The target was a bacterial thiamine pyrophosphate enzyme N-terminal TPP-binding domain-containing protein.

Target sequence: MEWLKEHKENARKFSAALKKEGFNFFTGVPCSLLGALIEDLSKKKGACYIPAVREDAAFGTAGGAYLAGKLPAVLIQNSGLGYSLNVLTSFNLIYKIPVLCIVGFRGHGPDAPEHLVMGKSCLKILEDVGIGTMVPEKETLNEALARAKKVMTEKKEPFAIFIKKGIFGA

Starting minibinder: SVWSEEEYQRRLNEMIQRLLAKLKARVLEIMDEYADDPEEQGAEIAQAVEDHNAVQAYYENKLTRAARGE

Predicted structure:
Amino acid sequence: MEWLKEHKENARKFSAALKKEGFNFFTGVPCSLLGALIEDLSKKKGACYIPAVREDAAFGTAGGAYLAGKLPAVLIQNSGLGYSLNVLTSFNLIYKIPVLCIVGFRGHGPDAPEHLVMGKSCLKILEDVGIGTMVPEKETLNEALARAKKVMTEKKEPFAIFIKKGIFGA
Amino acid sequence: SVWSEEEYQRRLNEMIQRLLAKLKARVLEIMDEYADDPEEQGAEIAQAVEDHNAVQAYYENKLTRAARGE
């Protein structure tokens, strides 16, 4: 399928960009919109993607990894932000522990009914608690990553990049 | 006896920094111990952070009470 090849190519490029920017610790919960990216990150020896049982645990793991000198990214679906607000607000933001959130953007546009509320609300929820967001196109992924890295480096804050359907998966 | 706001904040910050240093040390131990088991390494790190949060809440309460003379 040509779209599978496109998703894998996008993921290969973004995975390389993540590593070039120094991201060296990846964790998260499976999300179909991030499928090709998770697959690409999972196939590398020693530079692993570590699956977590729940989104809050993924952020706990990432926060600990940052303290240990890693630069972490967490890959989740936007619905998992509900589990994650407590750790993000009471740990990451308070203690200046950055993390990159790569978020599969369900309910952005037409989607199954269970995704519509969080799809409309998740950007505002993050902005209200002081977490910066971007929703790039596939052509502006690297620009979004540079913005995220700048915020994480300069402000020591989490930053979220929302990934639309069709970039790394269906 | 009560502490000034500055003295309370100073002691709170010192306590938090010590707890974070202990958490960092624990995570480094976990990374070494579970170097060949990434899934268990991740679970152990998450547990260490959860335990840290509980310990911090406990000591924050004690510090606040001491600041109030309780």
């Amino acid at each position: 399928m040509e779209w599978l090849k496109e998703h894998k190519e996008n993921a290969r490029k973004f995975s390389a960009a993540l590593k070039k920017e120094g991201f060296n610790f990846f964790t998260g919960v499976p999300c179909s919109l991030l499928g090709a990216l998770i697959e690409d990150l999972s196939k590398k020896k020693g530079a692993c993607y570590i699956p977590a049982v729940r989104e809050d645990a993924a952020f706990g793991t990432a926060g600990g990894a940052y303290l240990a000198g890693k630069l972490p990214a967490v890959l989740i679906q936007n619905s998992g932000l509900g589990y994650s607000l407590n750790v993000l607000t009471s740990f990451n933001l308070i203690y200046k522990i950055p993390v990159l959130c790569i978020v599969g953007f369900r309910g952005h546009g037409p989607d199954a009914p269970e995704h519509l509320v969080m799809g409309k609300s998740c950007l505002k929820i993050l902005e209200d608690v002081g977490i910066g967001t971007m929703v790039p196109e596939k052509e502006t992924l690297n620009e979004a990553l540079a913005r995220a890295k700048k915020v994480m480096t300069e402000k020591k804050e989490p930053f979220a990049i929302f990934i639309k359907k069709g970039i790394f998966g269906a | 006896s009560v502490w000034s706001e500055e003295e309370y904040q100073r002691r709170l910050n010192e306590m938090i920094q010590r707890l974070l240093a202990k958490l960092k040390a624990r995570v480094l131990e976990i990374m070494d111990e579970y170097a060949d088991d990434p899934e268990e390494q991740g679970a152990e790190i998450a547990q260490a952070v959860e335990d840290h949060n509980a310990v911090q809440a406990y000591y924050e309460n004690k510090l606040t009470r001491a600041a109030r003379g309780e």

All structures and binding changes described here were predicted by computer, not measured in the lab.

## Variant 1: Q56R

Q56, on the binder's second helix, lay against target Y95 and hydrogen-bonded to it. With arginine there, the modelled interface improved greatly, and this variant became the parent sequence. R56 kept the hydrogen bond, binder H52 gained packing and a hydrogen bond with Y95, and binder V27 lost target A68. Arginine's longer reach and extra hydrogen-bond donors may suit this site.

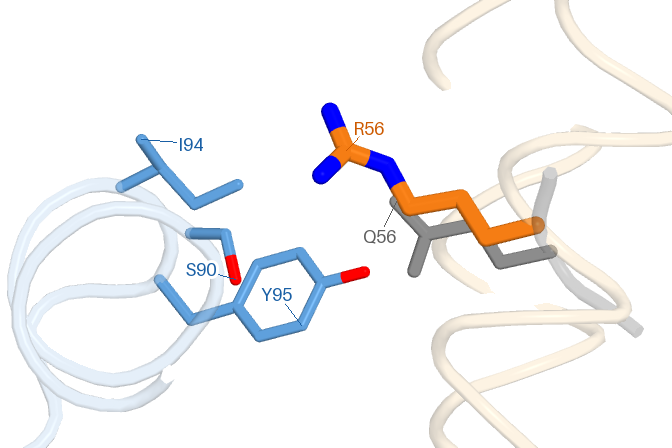
Q56R near target S90, I94 and Y95, with the old side chain in gray, the new one in orange and target residues in blue. Here and below, any dashes link polar atoms that lie close in one sampled model; some don't hold up in repeat predictions, and the text doesn't count them.

## Variant 2: A46L

Binder A46, on helix 2, rested against target A57. The leucine variant was predicted to bind much more weakly. L46 still touched A57, but binder E39 lost target P51 and binder H52 lost target F91. The larger side chain probably wedged the helix away from a close-fitting surface.

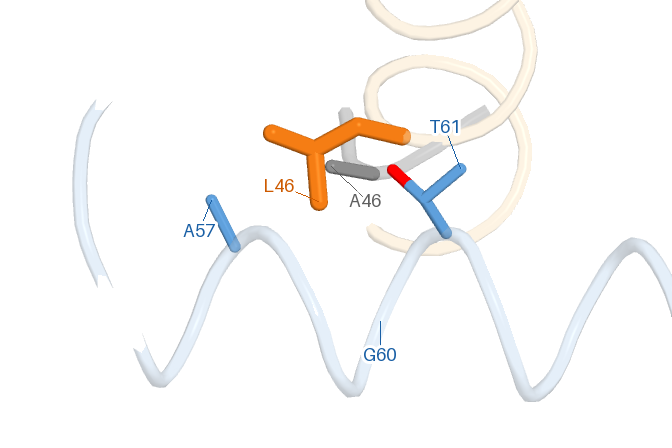
A46L beside target A57, G60 and T61.

## Variant 3: L20F/L28F

On binder helix 1, L20 touched target Y95 and L28 touched target A68. Swapping both for phenylalanine made the modelled interface deteriorate sharply. F20 reached target L67, Y95 and I97, F28 stayed on A68, and binder M31 lost target K70. The rigid rings may have fitted poorly despite their wider reach, though neither swap was tested alone.

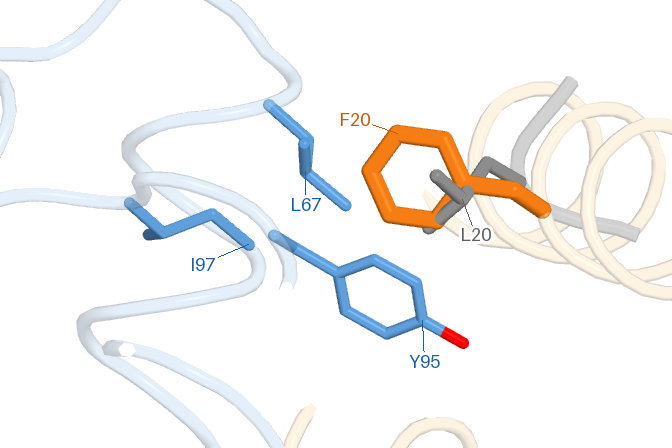
L20F with target L67, Y95 and I97.

## Variant 4: E39F/H52R

On binder helix 2, E39 touched target P51, while H52 lay against target F91 and Y95 and hydrogen-bonded to the latter. The double swap left predicted binding about the same, and neither change was kept. F39 contacted target V53 instead, and R52 made no consistent contact. The histidine's interactions seemed dispensable, unless F39 offset their loss.

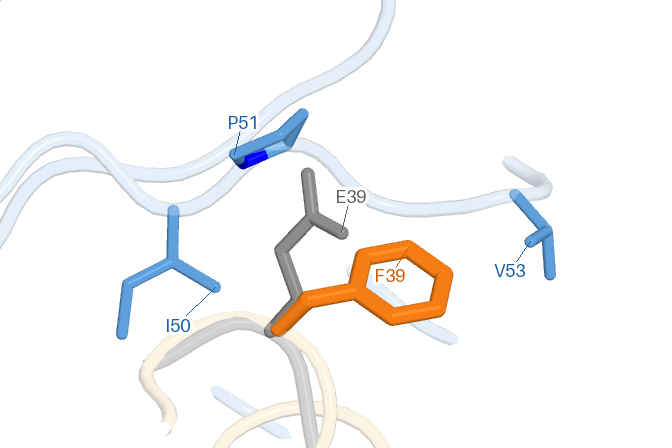
E39F near target I50, P51 and V53.

## Variant 5: H52F

This swap replaced only binder H52, the neighbour of target F91 and Y95. The modelled interface held about level, so the parent sequence stood. F52 touched both aromatic rings without the hydrogen bond, and binder V27 regained target A68. Either that bond contributed little or nonpolar packing made up for it.

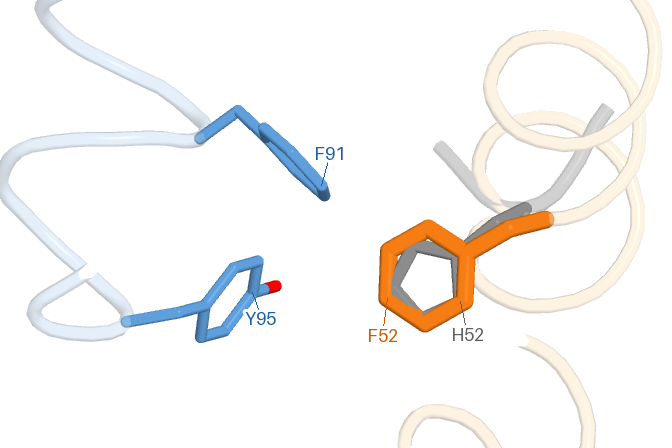
H52F alongside target F91 and Y95.

## Variant 6: V27R

V27, on binder helix 1, sat against target G64. Arginine caused a large deterioration in the modelled interface, and the binder could no longer be placed reliably. Glycine lets a partner come very close to the target helix, which probably left neither room nor water for a long, charged side chain.

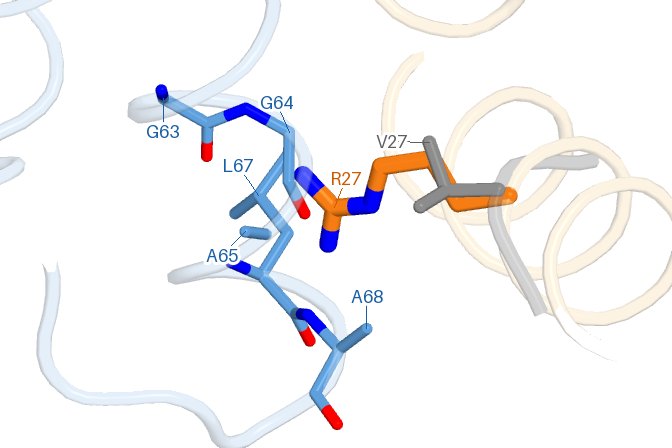
V27R laid onto the parent sequence's pose, with target G63, G64, A65, L67 and A68.

## Variant 7: M31Y

Binder M31, late in helix 1, spanned target A65, A68 and the loop residue K70. With tyrosine, predicted binding was much weaker. Y31 touched K70 and hydrogen-bonded to it but lost both alanines. Flexible methionine probably followed this small nonpolar patch in a way that a flat ring could not.

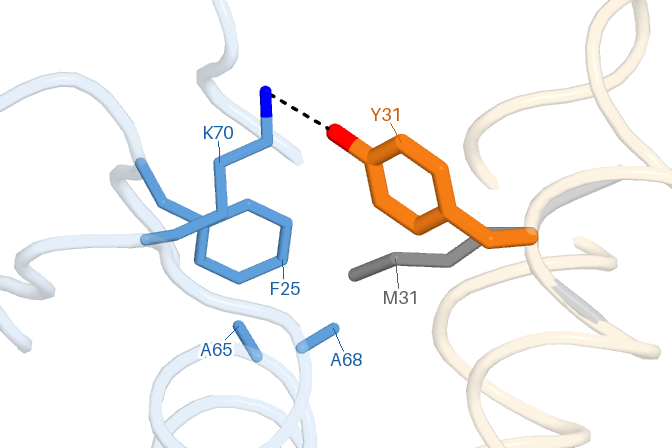
M31Y among target F25, A65, A68 and K70.

## Variant 8: L23K

L23, on binder helix 1, bridged target L67 and F91. The modelled interface deteriorated greatly with lysine. K23 kept both neighbours and binder L20 gained L67, while binder M31 lost target K70 and binder H52 lost its hydrogen bond to target Y95. The likely cost was burying a charge between two hydrophobic side chains.

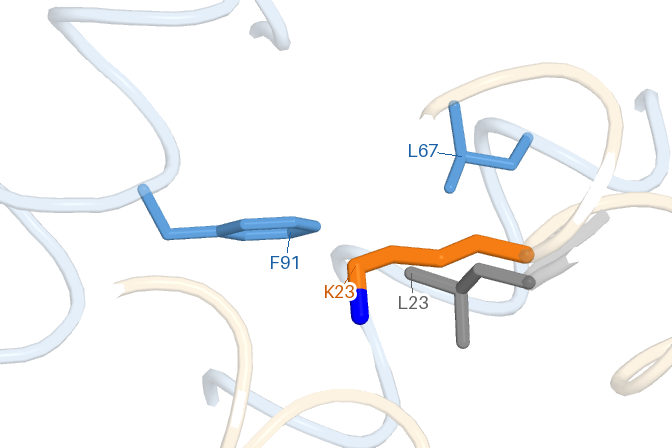
L23K next to target L67 and F91.

## Variant 9: K24R

Binder K24, also on helix 1, leaned on target L67. Arginine made no appreciable difference to predicted binding and was not carried forward. R24 retained the contact and added a hydrogen bond to the L67 backbone. That bond may simply have replaced one with water, for little net gain.

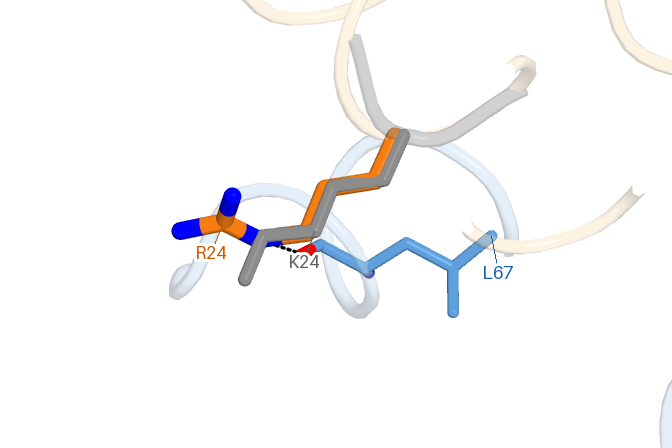
K24R beside target L67.

## Variant 10: L20D/V27F

In the parent sequence, helix 1 residues L20 and V27 met target Y95 and G64, respectively. This variant was predicted to bind far more weakly, and no dependable bound arrangement emerged. Aspartate may have put a charge into a nonpolar contact, phenylalanine may have crowded the target helix, or both.

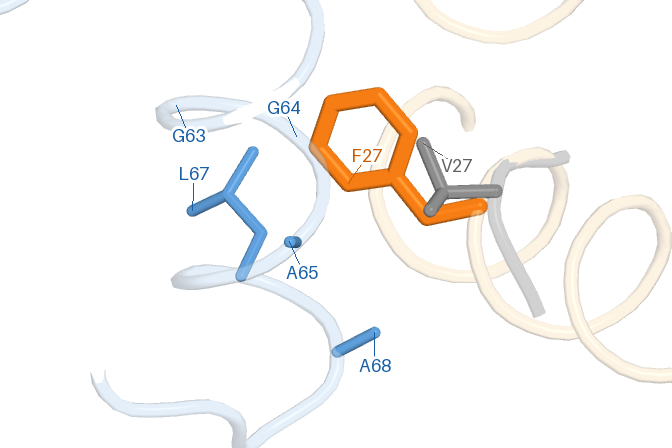
V27F superimposed on the parent sequence's pose, near target G63, G64, A65, L67 and A68.

## Variant 11: Q41M/N53L

Two polar residues on binder helix 2 only grazed the target, Q41 at F25 and N53 at S90 and F91. The modelled interface improved when both were swapped, and the pair joined Q56R in the parent sequence. M41 now packed against target F25, and L53 against target F91. Nonpolar side chains probably covered these rings better than amides did, but the credit could not be divided between them.

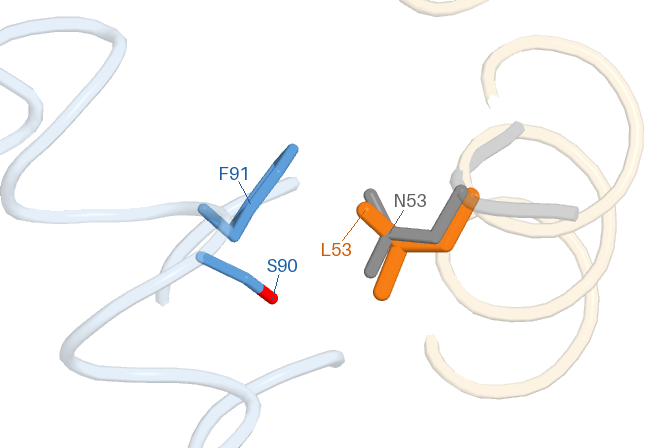
N53L with target S90 and F91.

## Variant 12: I16R

I16, on binder helix 1, contacted target Y95. The arginine variant was predicted to bind more tightly and became the parent sequence. R16 lay against target I94 instead, binder L20 gained target L67, and binder R56 lost its packing against Y95. Arginine may have offered its carbon chain to I94 while leaving its charge in water, although the contacts did not clearly explain the gain.

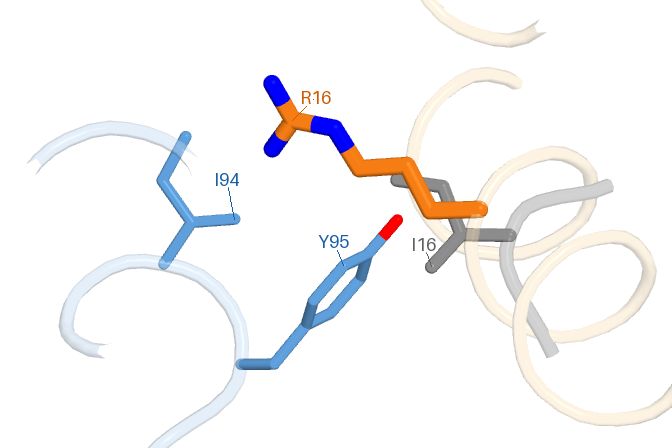
I16R near target I94 and Y95.

## Variant 13: L28R/R56K

Binder L28, on helix 1, covered target A68, and binder R56, on helix 2, by now hydrogen-bonded to both target Y95 and the backbone of target S90. Together the swaps weakened predicted binding, so both were dropped. R28 merely brushed A68, while K56 kept the S90 bond and touched Y95 without bonding to it. Either the thinner nonpolar cover or the missing hydrogen bond could have been responsible.

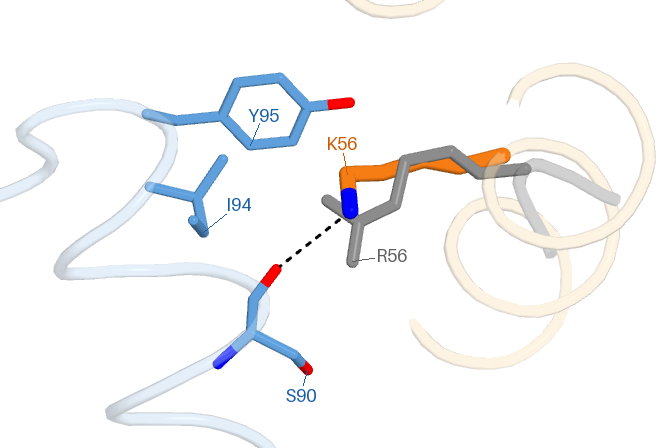
R56K alongside target S90, I94 and Y95.

## Variant 14: E39K

E39, near the start of binder helix 2, rested on target P51. Reversing its charge left the modelled interface about as good as before, and the parent sequence kept glutamate. K39 only skimmed target I50 and P51, suggesting that neither charge nor close packing mattered much here.

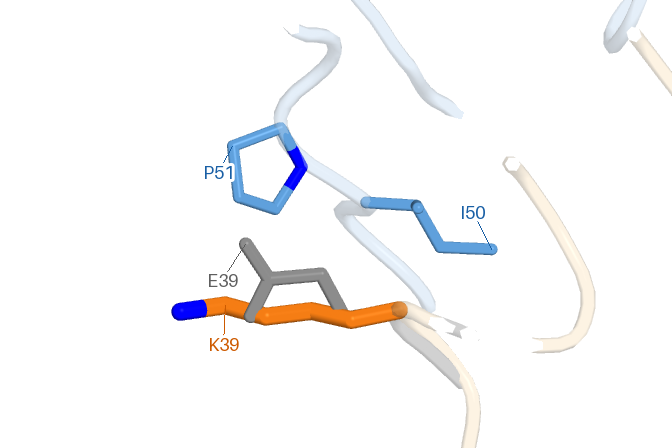
E39K next to target I50 and P51.

## Variant 15: G42A

Binder G42, on helix 2, hydrogen-bonded through its backbone to target T61. Predicted binding was essentially unchanged with alanine, which was not retained. A42 preserved the bond and also packed against T61. There was apparently room for a methyl group but little benefit from it.

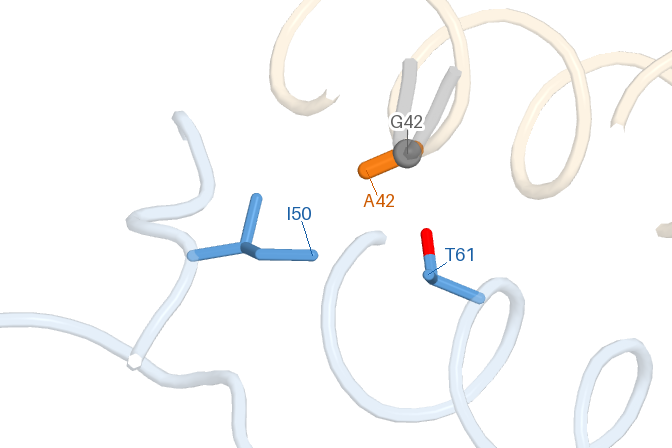
G42A with target I50 and T61.

## Variant 16: R16Y/T64I

Binder R16, on helix 1, touched target I94, whereas T64, far along binder helix 2, had no lasting target contact. The double variant was predicted to bind about as tightly as the parent sequence and did not replace it. Y16 contacted target Y95, and I64 still had no regular partner. Position 16 seemed to accept either long, polar-tipped side chain, though tyrosine was not tested alone.

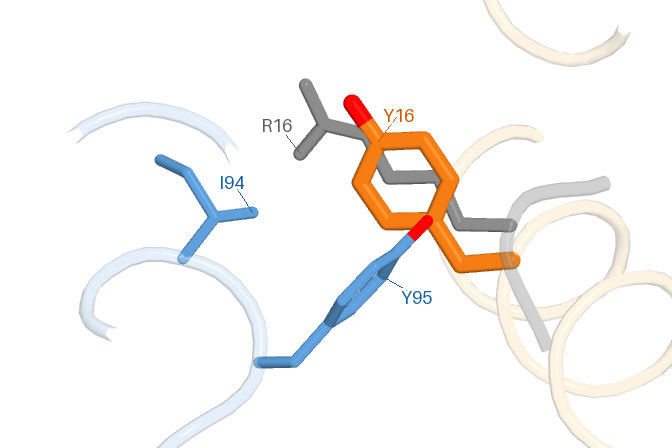
R16Y beside target I94 and Y95.

## What the predictions favored

The best design was variant 12, which carried I16R/Q41M/N53L/Q56R. Its interface was modelled with confidence, and it was predicted to bind much more tightly than the starting design.

Final sequence: SVWSEEEYQRRLNEMRQRLLAKLKARVLEIMDEYADDPEEMGAEIAQAVEDHLAVRAYYENKLTRAARGE

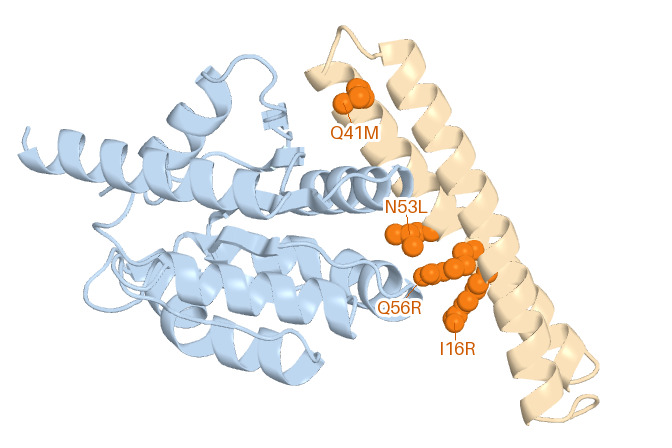
The whole final complex, with the target in pale blue, the binder in pale orange and the side chains that differ from the start as orange spheres.

The predictions favored a close-fitting, nonpolar binder face against the target's helical stretch from A57 to A68 and nearby F91. On the binder, that meant leucine at 23, compact valine at 27, flexible methionine at 31 and small alanine at 46. Leucines at 20 and 28 were also preferred, on the evidence of paired swaps only. Binder P38, I45 and V49 contributed contacts but were never varied.

Around that core, the predictions favored arginine at binder position 56, hydrogen-bonding to target S90 and Y95, and arginine or possibly tyrosine at 16. They also favored the nonpolar binder pair M41 and L53 against target F25 and F91. Binder positions 24, 39, 42 and 52 tolerated the swaps tried.

The changes to avoid, by these predictions, were positive charge at binder positions 23 and 27 and extra bulk at 31 and 46, along with phenylalanines at both 20 and 28. An added contact or hydrogen bond did not reliably improve the modelled interface, and preserving the fit of the core appeared to matter more.